Mutating a minibinder against an aminoglycoside phosphotransferase family protein

The starting design was a 76-residue minibinder that laid its first helix across an aminoglycoside phosphotransferase family protein from Enterobacterales, with its third helix lending support. All structures here were computed, and every verdict on binding came from a predicted interface score, with nothing measured.

The target, possibly one domain of the protein: MHIGRKQPIPQLTSLHDWFHDLKPAARIYGGILKQCAAISEDLLSSPRDVPTLHGDLHHANILDFGSSGWLAIDPKGLKGERGFDYANIFTNPDLGNPVSGIAVVPEIFKQRLNIVTETAGLDRERLLMWICAWCGLSAAWSLESNGPVTVTTKIAEMALSELHY

The starting binder: MRRRSLEARISILILYIADAVAFGIELSESDIRAAARRLGDDDDSAREIFDVAAERAEAFLNRRSKNGRPVFRFRR

Modelled complex:
């Protein structure tokens, strides 16, 4: 009996499952995470344009496209709304390299927002909501490991300001 | 590992170019093509990413110029 080993079927993680850490963290730490969690629940209850997603990605600065340290991790595919694939780009490269000081610049944030909405055909308000949701989730993960949340907090604040929260 | 859609990868390159322009950092065509190769799955997708991103970045950046002068131009 040569081939008795069953290949596992790849499973896509839903964005609903992917975001499971955010709500508990919002209850513990409060503050901006409560707003991010509320937004994430609104988004996840009414998904749009659901292709198979890439789980995450980062944008390197001009000197480094940044293989992410987080990639040492989970190559899972995600399924959920298309806009989420673009949201985590907004924390690059600062999330992996906070001294970069690129993603947290308000004028860069606004320019990135204009570019992505125009070139990817995304609704501006919905993309901003996904940016908040992502920043909240990323902050929740950082808090679990006692890491800094400065980058994610600043970017979430900029996104909330654009949403007039 | 599943890669982002081609559309998303094009957007990443556009942002890379636009960020460089905003910071006054010069990118050569060679630099941008190298970035496109890292984003692409093969030579064909890398070339498509480069072609589309360069065109869209140039159009976006020059449209926002207050003087009507090109803000950004490739040597193509």
């Amino acid at each position: 009996m040569h081939i008795g080993r069953k290949q596992p079927i790849p499973q896509l993680t839903s964005l609903h499952d992917w975001f499971h850490d955010l709500k508990p963290a919002a209850r513990i730490y409060g503050g901006i995470l409560k707003q991010c969690a509320a937004i994430s629940e609104d988004l996840l209850s009414s998904p749009r344009d659901v292709p198979t997603l890439h789980g995450d990605l980062h944008h390197a600065n001009i000197l480094d496209f940044g293989s992410s340290g987080w990639l040492a991790i989970d190559p899972k595919g995600l399924k959920g709304e298309r806009g989420f694939d673009y949201a985590n780009i907004f924390t690059n490269p600062d999330l992996g390299n906070p001294v970069s000081g690129i993603a947290v610049v308000p004028e860069i944030f606004k320019q990135r927002l204009n570019i992505v909405t125009e070139t990817a055909g995304l609704d501006r308000e919905r993309l901003l909501m996904w940016i908040c949701a992502w920043c909240g989730l990323s902050a929740a993960w950082s808090l679990e490991s006692n890491g800094p949340v400065t980058v994610t907090t600043k970017i979430a604040e900029m996104a909330l300001s654009e949403l007039h929260y | 590992m599943r890669r982002r859609s081609l559309e998303a990868r094009i957007s990443i390159l556009i942002l890379y170019i636009a960020d460089a322009v905003a910071f006054g950092i010069e990118l050569s065509e060679s630099d941008i093509r190298a970035a496109a190769r890292r984003l692409g799955d093969d030579d064909d997708s890398a070339r498509e990413i480069f072609d589309v991103a360069a065109e869209r970045a140039e159009a976006f950046l020059n449209r926002r110029s207050k003087n009507g002068r090109p803000v950004f131009r490739f040597r193509r």

Binder residues A8, S11, I12, I14 and L15 covered a largely hydrophobic patch formed by target Y86, I89, I115, V116 and T119. Around it, binder E7, D19 and R63 made salt bridges to target R82, R112 and E118, respectively. Each trial mutated the best design so far, called the reference, and was compared with it.

Trial 1 combined M1R, R4F, I14F and A35L. M1 had rested on target P75, R4 had hydrogen-bonded to N88 and the backbone of L57 and D85, and I14 had met I115 and T119, while A35 had no regular partner. The modelled interface deteriorated severely. No reliable placement emerged, so contacts could not identify the mutation responsible.

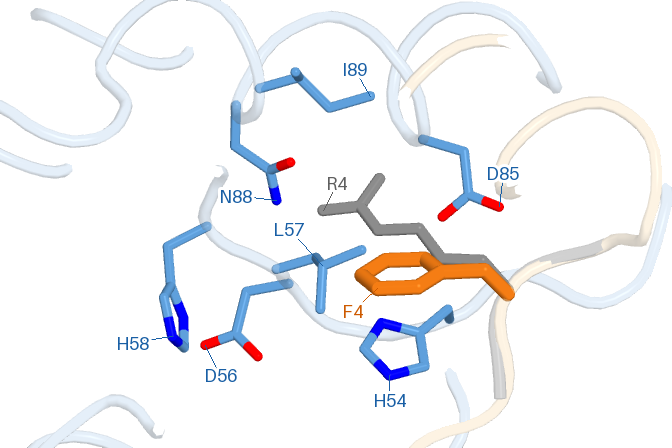
R4F, overlaid on the earlier pose near target L57, D85 and N88, with the old side chain gray, the new one orange and target residues blue. Only one of the repeated predictions is pictured each time, with dashes for its possible hydrogen bonds; the description keeps to bonds found in a majority of the models.

Trial 2 made Y16E, replacing a tyrosine that grazed target I62 and F65. The mutation was predicted to be neutral and was not kept. The binder shifted and the glutamate found no lasting partner, suggesting that the ring had contributed little in this design.

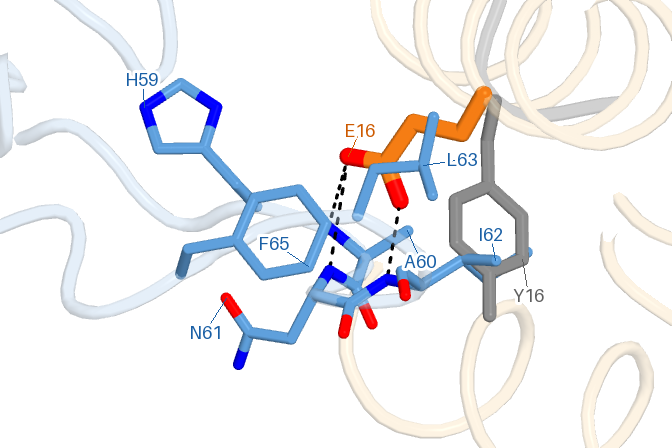
Y16E beside target I62 and F65.

In trial 3, S11V changed a serine lying against target Y86. The modelled interface improved, and this variant became the reference. Valine kept that contact in an adjusted pose, and its nonpolar branches probably suited the aromatic surface better than a hydroxyl, which is costly to bury unpaired.

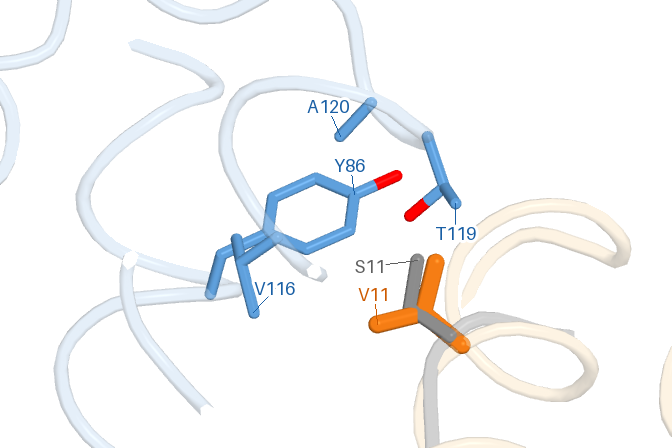
S11V among target Y86, V116, T119 and A120.

Trial 4 paired F23L with R56K. F23 had leaned on target I102 and I108, and R56 had brushed T119. The pair was superior by the score, and both were carried forward. The pose moved, but each residue kept its partners. Leucine may have fitted the isoleucines more comfortably, although neither mutation was tested alone.

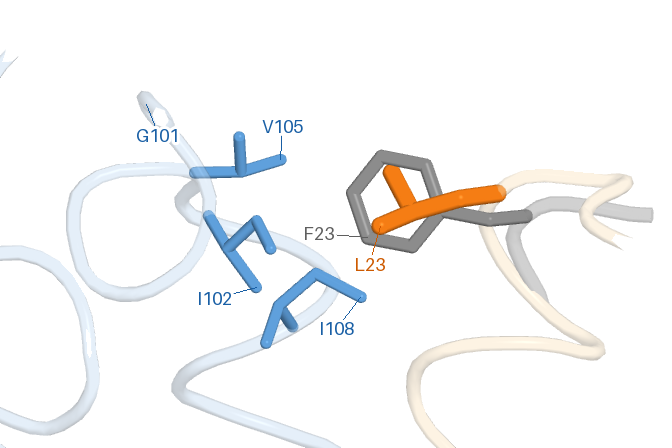
F23L near target I102, V105 and I108.

Trial 5 introduced I14S where isoleucine sat against target I115. This was predicted to be deleterious. Serine scarcely reached I115, and the lost side-chain coverage apparently outweighed new contacts from binder E7 and Y16 in the shifted pose.

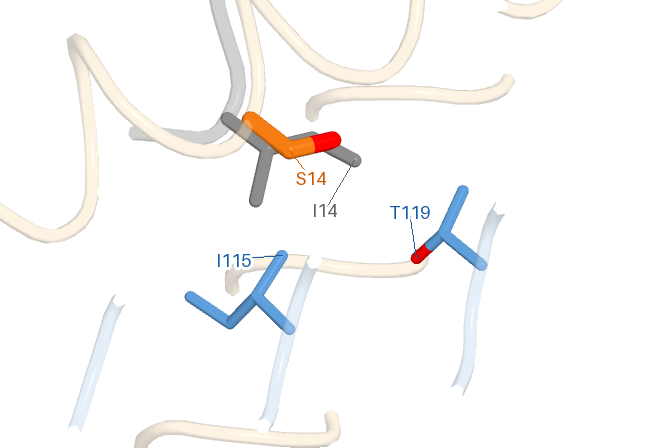
I14S opposite target I115 and T119.

Trial 6 tested S5N, at a serine in faint contact with target H59. The score was essentially unchanged, and the reference stood. Asparagine only skimmed H59 and D85, as might be expected at the rim of an interface.

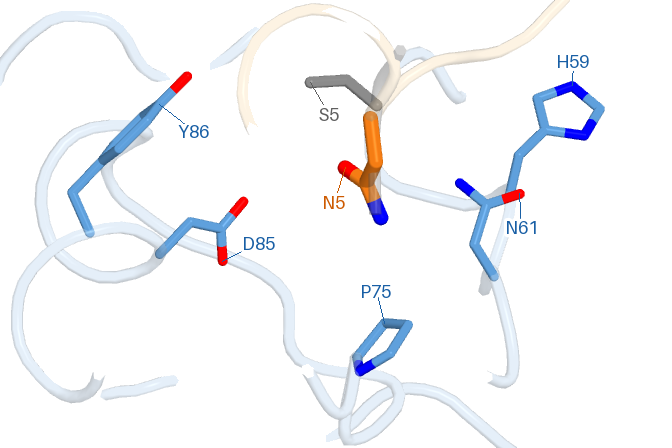
S5N near target H59 and D85.

Trial 7 brought together M1W, L15Q, A18L and F60W. M1 by now had no stable contact. L15 lay against target R112, I115 and V116, the backbone of A18 hydrogen-bonded to Q111, and F60 covered Q111, N114 and I115. The variant was inferior by the score. Q15 gained a hydrogen bond to the target's I89 backbone but left I115 and V116. L18 added contact with I115, W60 exchanged Q111 for E118, and W1 grazed L53. A polar amide in the hydrophobic patch was a plausible cost, though the larger side chains could also have mattered.

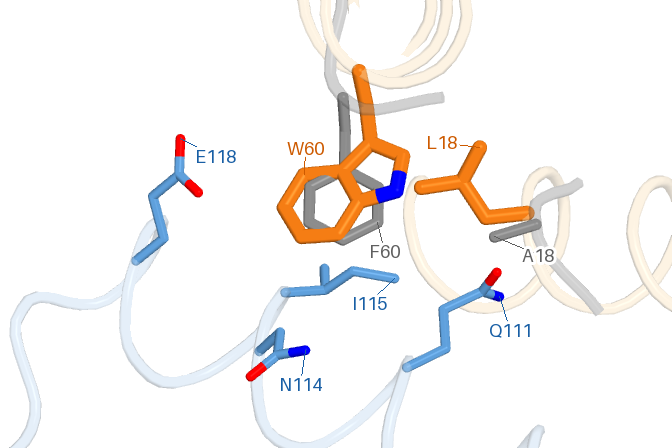
F60W and A18L with target Q111, N114, I115 and E118.

Trial 8 applied M1R alone to the unengaged first residue. It was predicted to be neutral and was set aside. Arginine reached target P75 to no evident advantage, which suggested that M1R by itself had not caused the decline in trial 1.

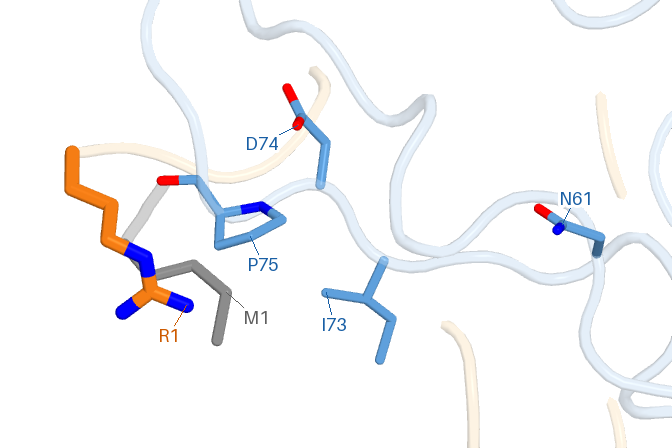
M1R near target I73, D74 and P75.

Trial 9 joined M1W, at the same free end, to A22K, where alanine lightly touched target I108 and Q111. The modelled interface neither improved nor deteriorated, leaving the reference in place. W1 made a backbone-to-backbone hydrogen bond with target D56, K22 settled against I108 and Q111, and binder R2 formed a salt bridge with D85. These peripheral gains may have been offset by the cost of displacing water.

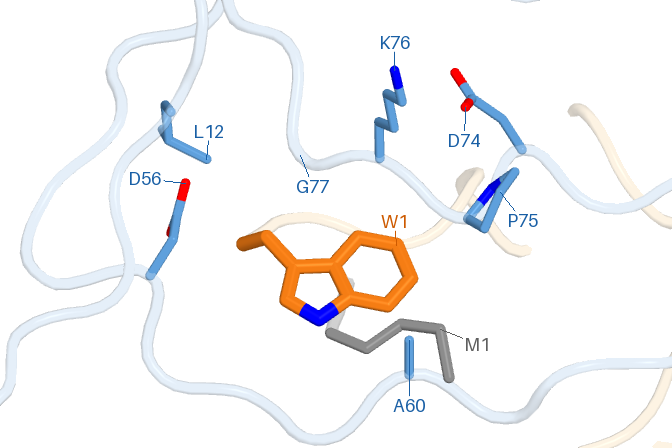
M1W near target D56 and P75, with the old binder overlaid on the new pose.

Trial 10 made E7L, I14Q, A54V and F72W. E7 had held a salt bridge to target R82 and a hydrogen bond to Y86, and I14 had contacted I115, while A54 and F72 had no consistent partners. The combination was predicted to be beneficial, and all four entered the reference. L7 traded the polar links for nonpolar contact with target T119 and A120. Q14 retained I115 and added a hydrogen bond to T119, probably because glutamine, unlike serine, was long enough to do both. No single mutation could be given the credit.

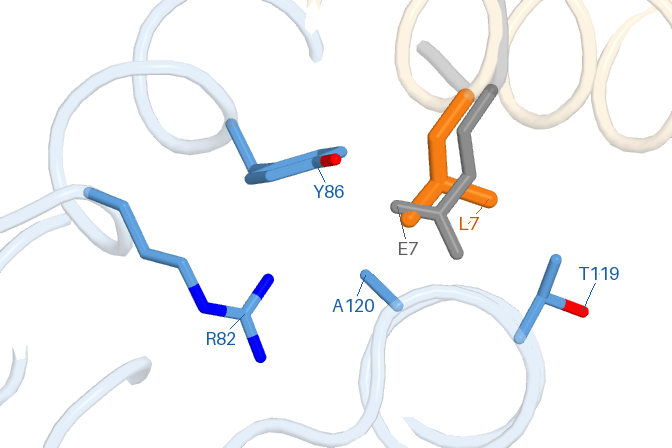
E7L among target R82, Y86, T119 and A120.

In trial 11, L7S and L15K replaced two leucines, the first on target T119 and A120, the second on R112, I115 and V116. The result was far inferior by the score. The binder adopted a different pose, with S7 disengaged and K15 just reaching T119. Removing two hydrophobic anchors while bringing a positive charge near target R112 likely undermined the earlier arrangement.

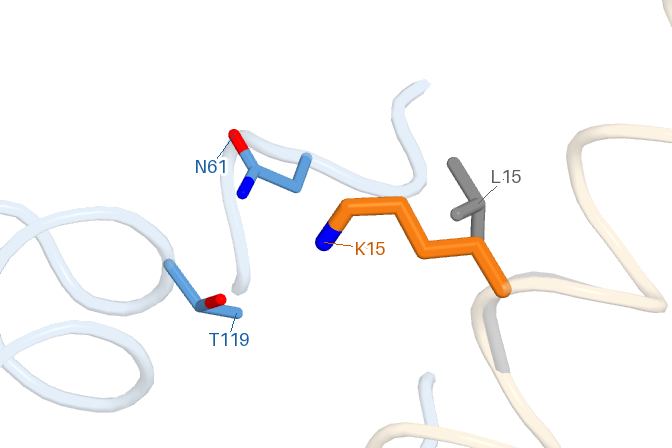
L15K with target N61 and T119, the old binder superimposed on the new pose.

Trial 12 used D19E to lengthen the acid paired with target R112. The change was predicted to be neutral, so aspartate stayed. Glutamate preserved the salt bridge and pressed against I108 and R112, but binder L15 lost V116 and L23 lost I108. Gains and losses seemed to cancel.

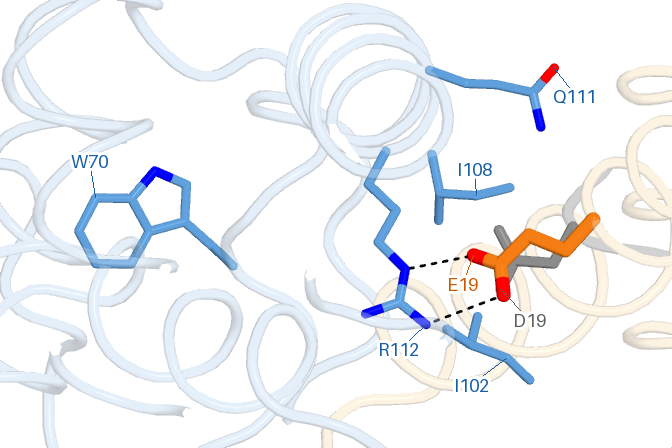
D19E beside target I108 and R112.

Trial 13 combined R4W, V11P, R38S and F60G. R4 now only skimmed target D56, L57 and D85, and R38 brushed L71. V11 nestled among Y86, V116 and T119, and F60 covered Q111, N114 and I115. The modelled interface deteriorated sharply. W4 lay on target L57 and D85 and S38 grazed A60 and L63, but P11 kept only T119, G60 lost its contacts, and binder A8 left Y86. Proline tends to distort helices and glycine offers no side chain, so either could have done the damage.

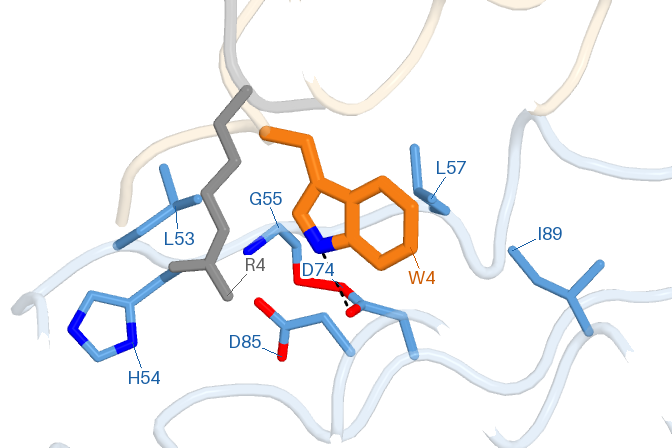
R4W near target H54, L57 and D85.

Trial 14 tested A8V and Q14L. A8 had rested on target Y86, while Q14 touched I115 and hydrogen-bonded to T119. The variant was level with the reference by the score and was not adopted. V8 added target I73, and L14 lay against both I115 and T119. Nonpolar contact apparently could stand in for the hydrogen bond, unless A8V masked a loss.

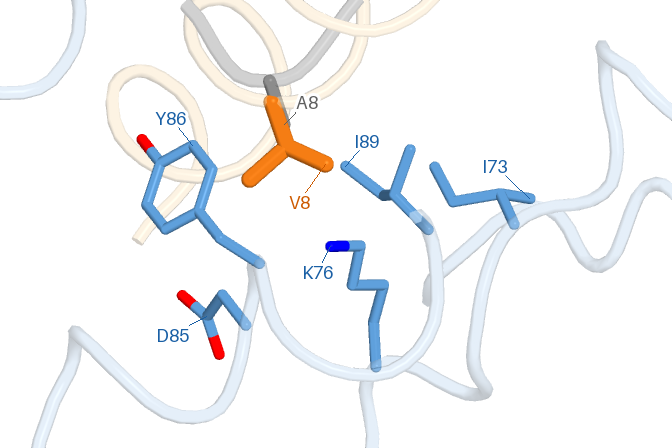
A8V with target I73, Y86 and I89.

Trial 15 made R4K and R9K. R4 had been loosely associated with target D56, L57 and D85, and R9 had no regular partner. The pair was predicted to be neutral, and both arginines stayed. K4 made glancing contact with target P51 and Y86, and K9 with I73, so these charge-preserving swaps probably had little to disturb.

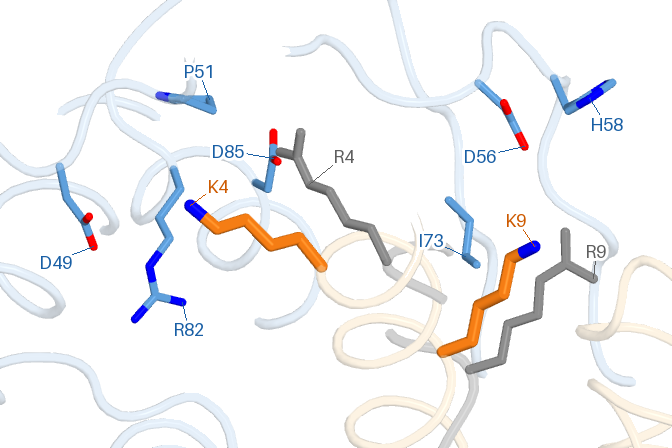
R4K and R9K near target P51, D56, I73 and D85.

Trial 16 coupled V11M with R38W. V11 had sat among target Y86, V116 and T119, and R38 at the edge of L71. The mutations were predicted to be deleterious together. M11 kept the same neighbours, W38 met target F65, and binder A18 and D19 gained contacts. However, binder A8, I12 and K56 came away from Y86, I89 and T119, respectively. The longer methionine may have propped the surfaces apart, though the tryptophan could not be excluded as the cause.

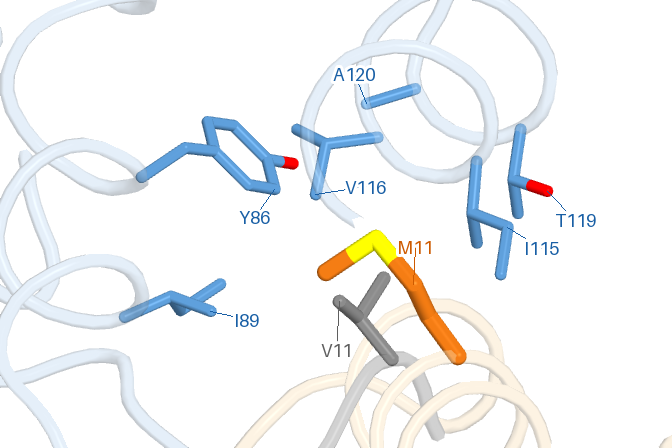
V11M among target Y86, I89, V116 and T119.

Trial 17 introduced R4Q at the arginine that skirted target D56, L57 and D85. The score hardly moved, and the reference was retained. Q4 hydrogen-bonded through its backbone to target H54 and rested on L57 and I73. A positive charge at this position seemed dispensable.

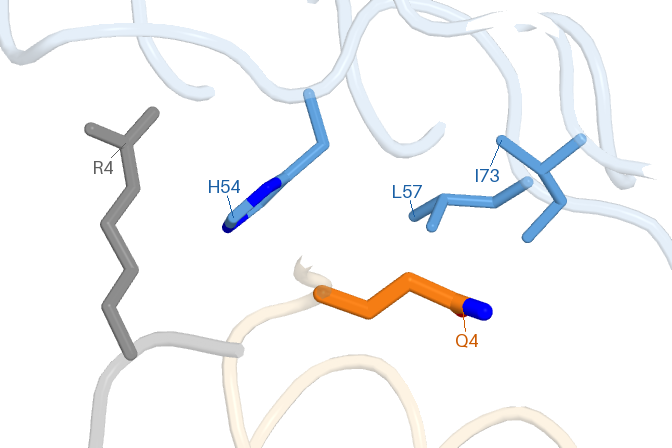
R4Q with target H54, L57 and I73, the old binder overlaid on the new pose.

Trial 18 made R38V and R63L. R38 had brushed target L71, and R63 had formed a salt bridge with E118. The pair was predicted to be neutral and was not kept. V38 contacted target A60, while L63 had no lasting partner. Either the salt bridge was worth little or the new contact compensated for it.

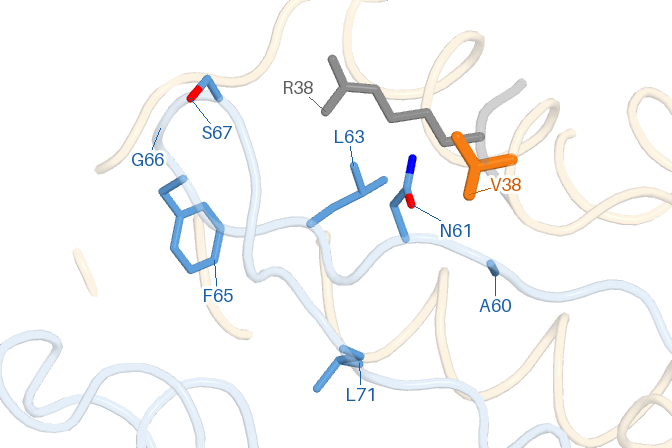
R38V near target A60, L63 and L71.

The best design overall came from trial 10 and carried E7L, S11V, I14Q, F23L, A54V, R56K and F72W. It was far superior to the start by the score, and its interface was predicted with confidence.

Its sequence: MRRRSLLARIVILQLYIADAVALGIELSESDIRAAARRLGDDDDSAREIFDVAVEKAEAFLNRRSKNGRPVWRFRR

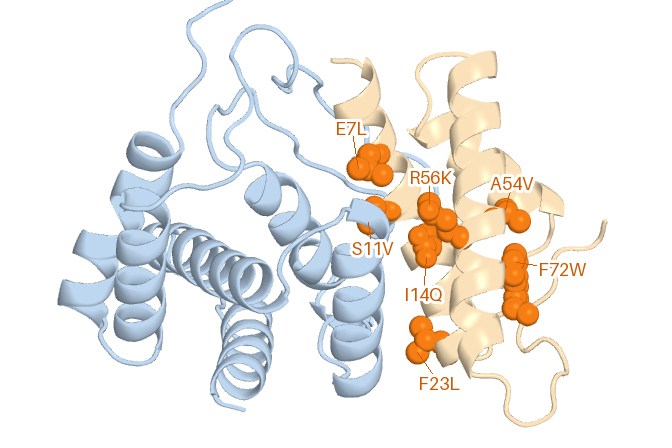
The whole final complex, with the target pale blue, the binder pale orange and side chains that differ from the start as orange spheres.

Against this target, the predictions favored a helix presenting modest hydrophobic side chains to Y86, I89, I115, V116, T119 and A120. Valine at binder position 11 had the clearest support, as the only mutation predicted to be beneficial alone. Leucines at 7 and 15 were supported by combined mutations, and A8 and I12 completed that face. Position 14 appeared to need enough length to cover target I115, which isoleucine, glutamine and leucine all supplied.

Around this core, the favored design placed an acid at binder position 19 against target R112, leucine at 23 against I102 and I108, and phenylalanine at 60 over Q111, N114 and I115. Extra contacts from the binder's N-terminus brought no predicted gain. The predictions argued against serine at 14 and, less directly because the mutations came in groups, against serine at 7, proline or methionine at 11, phenylalanine at 4 or 14, polar or charged residues at 15, and glycine at 60.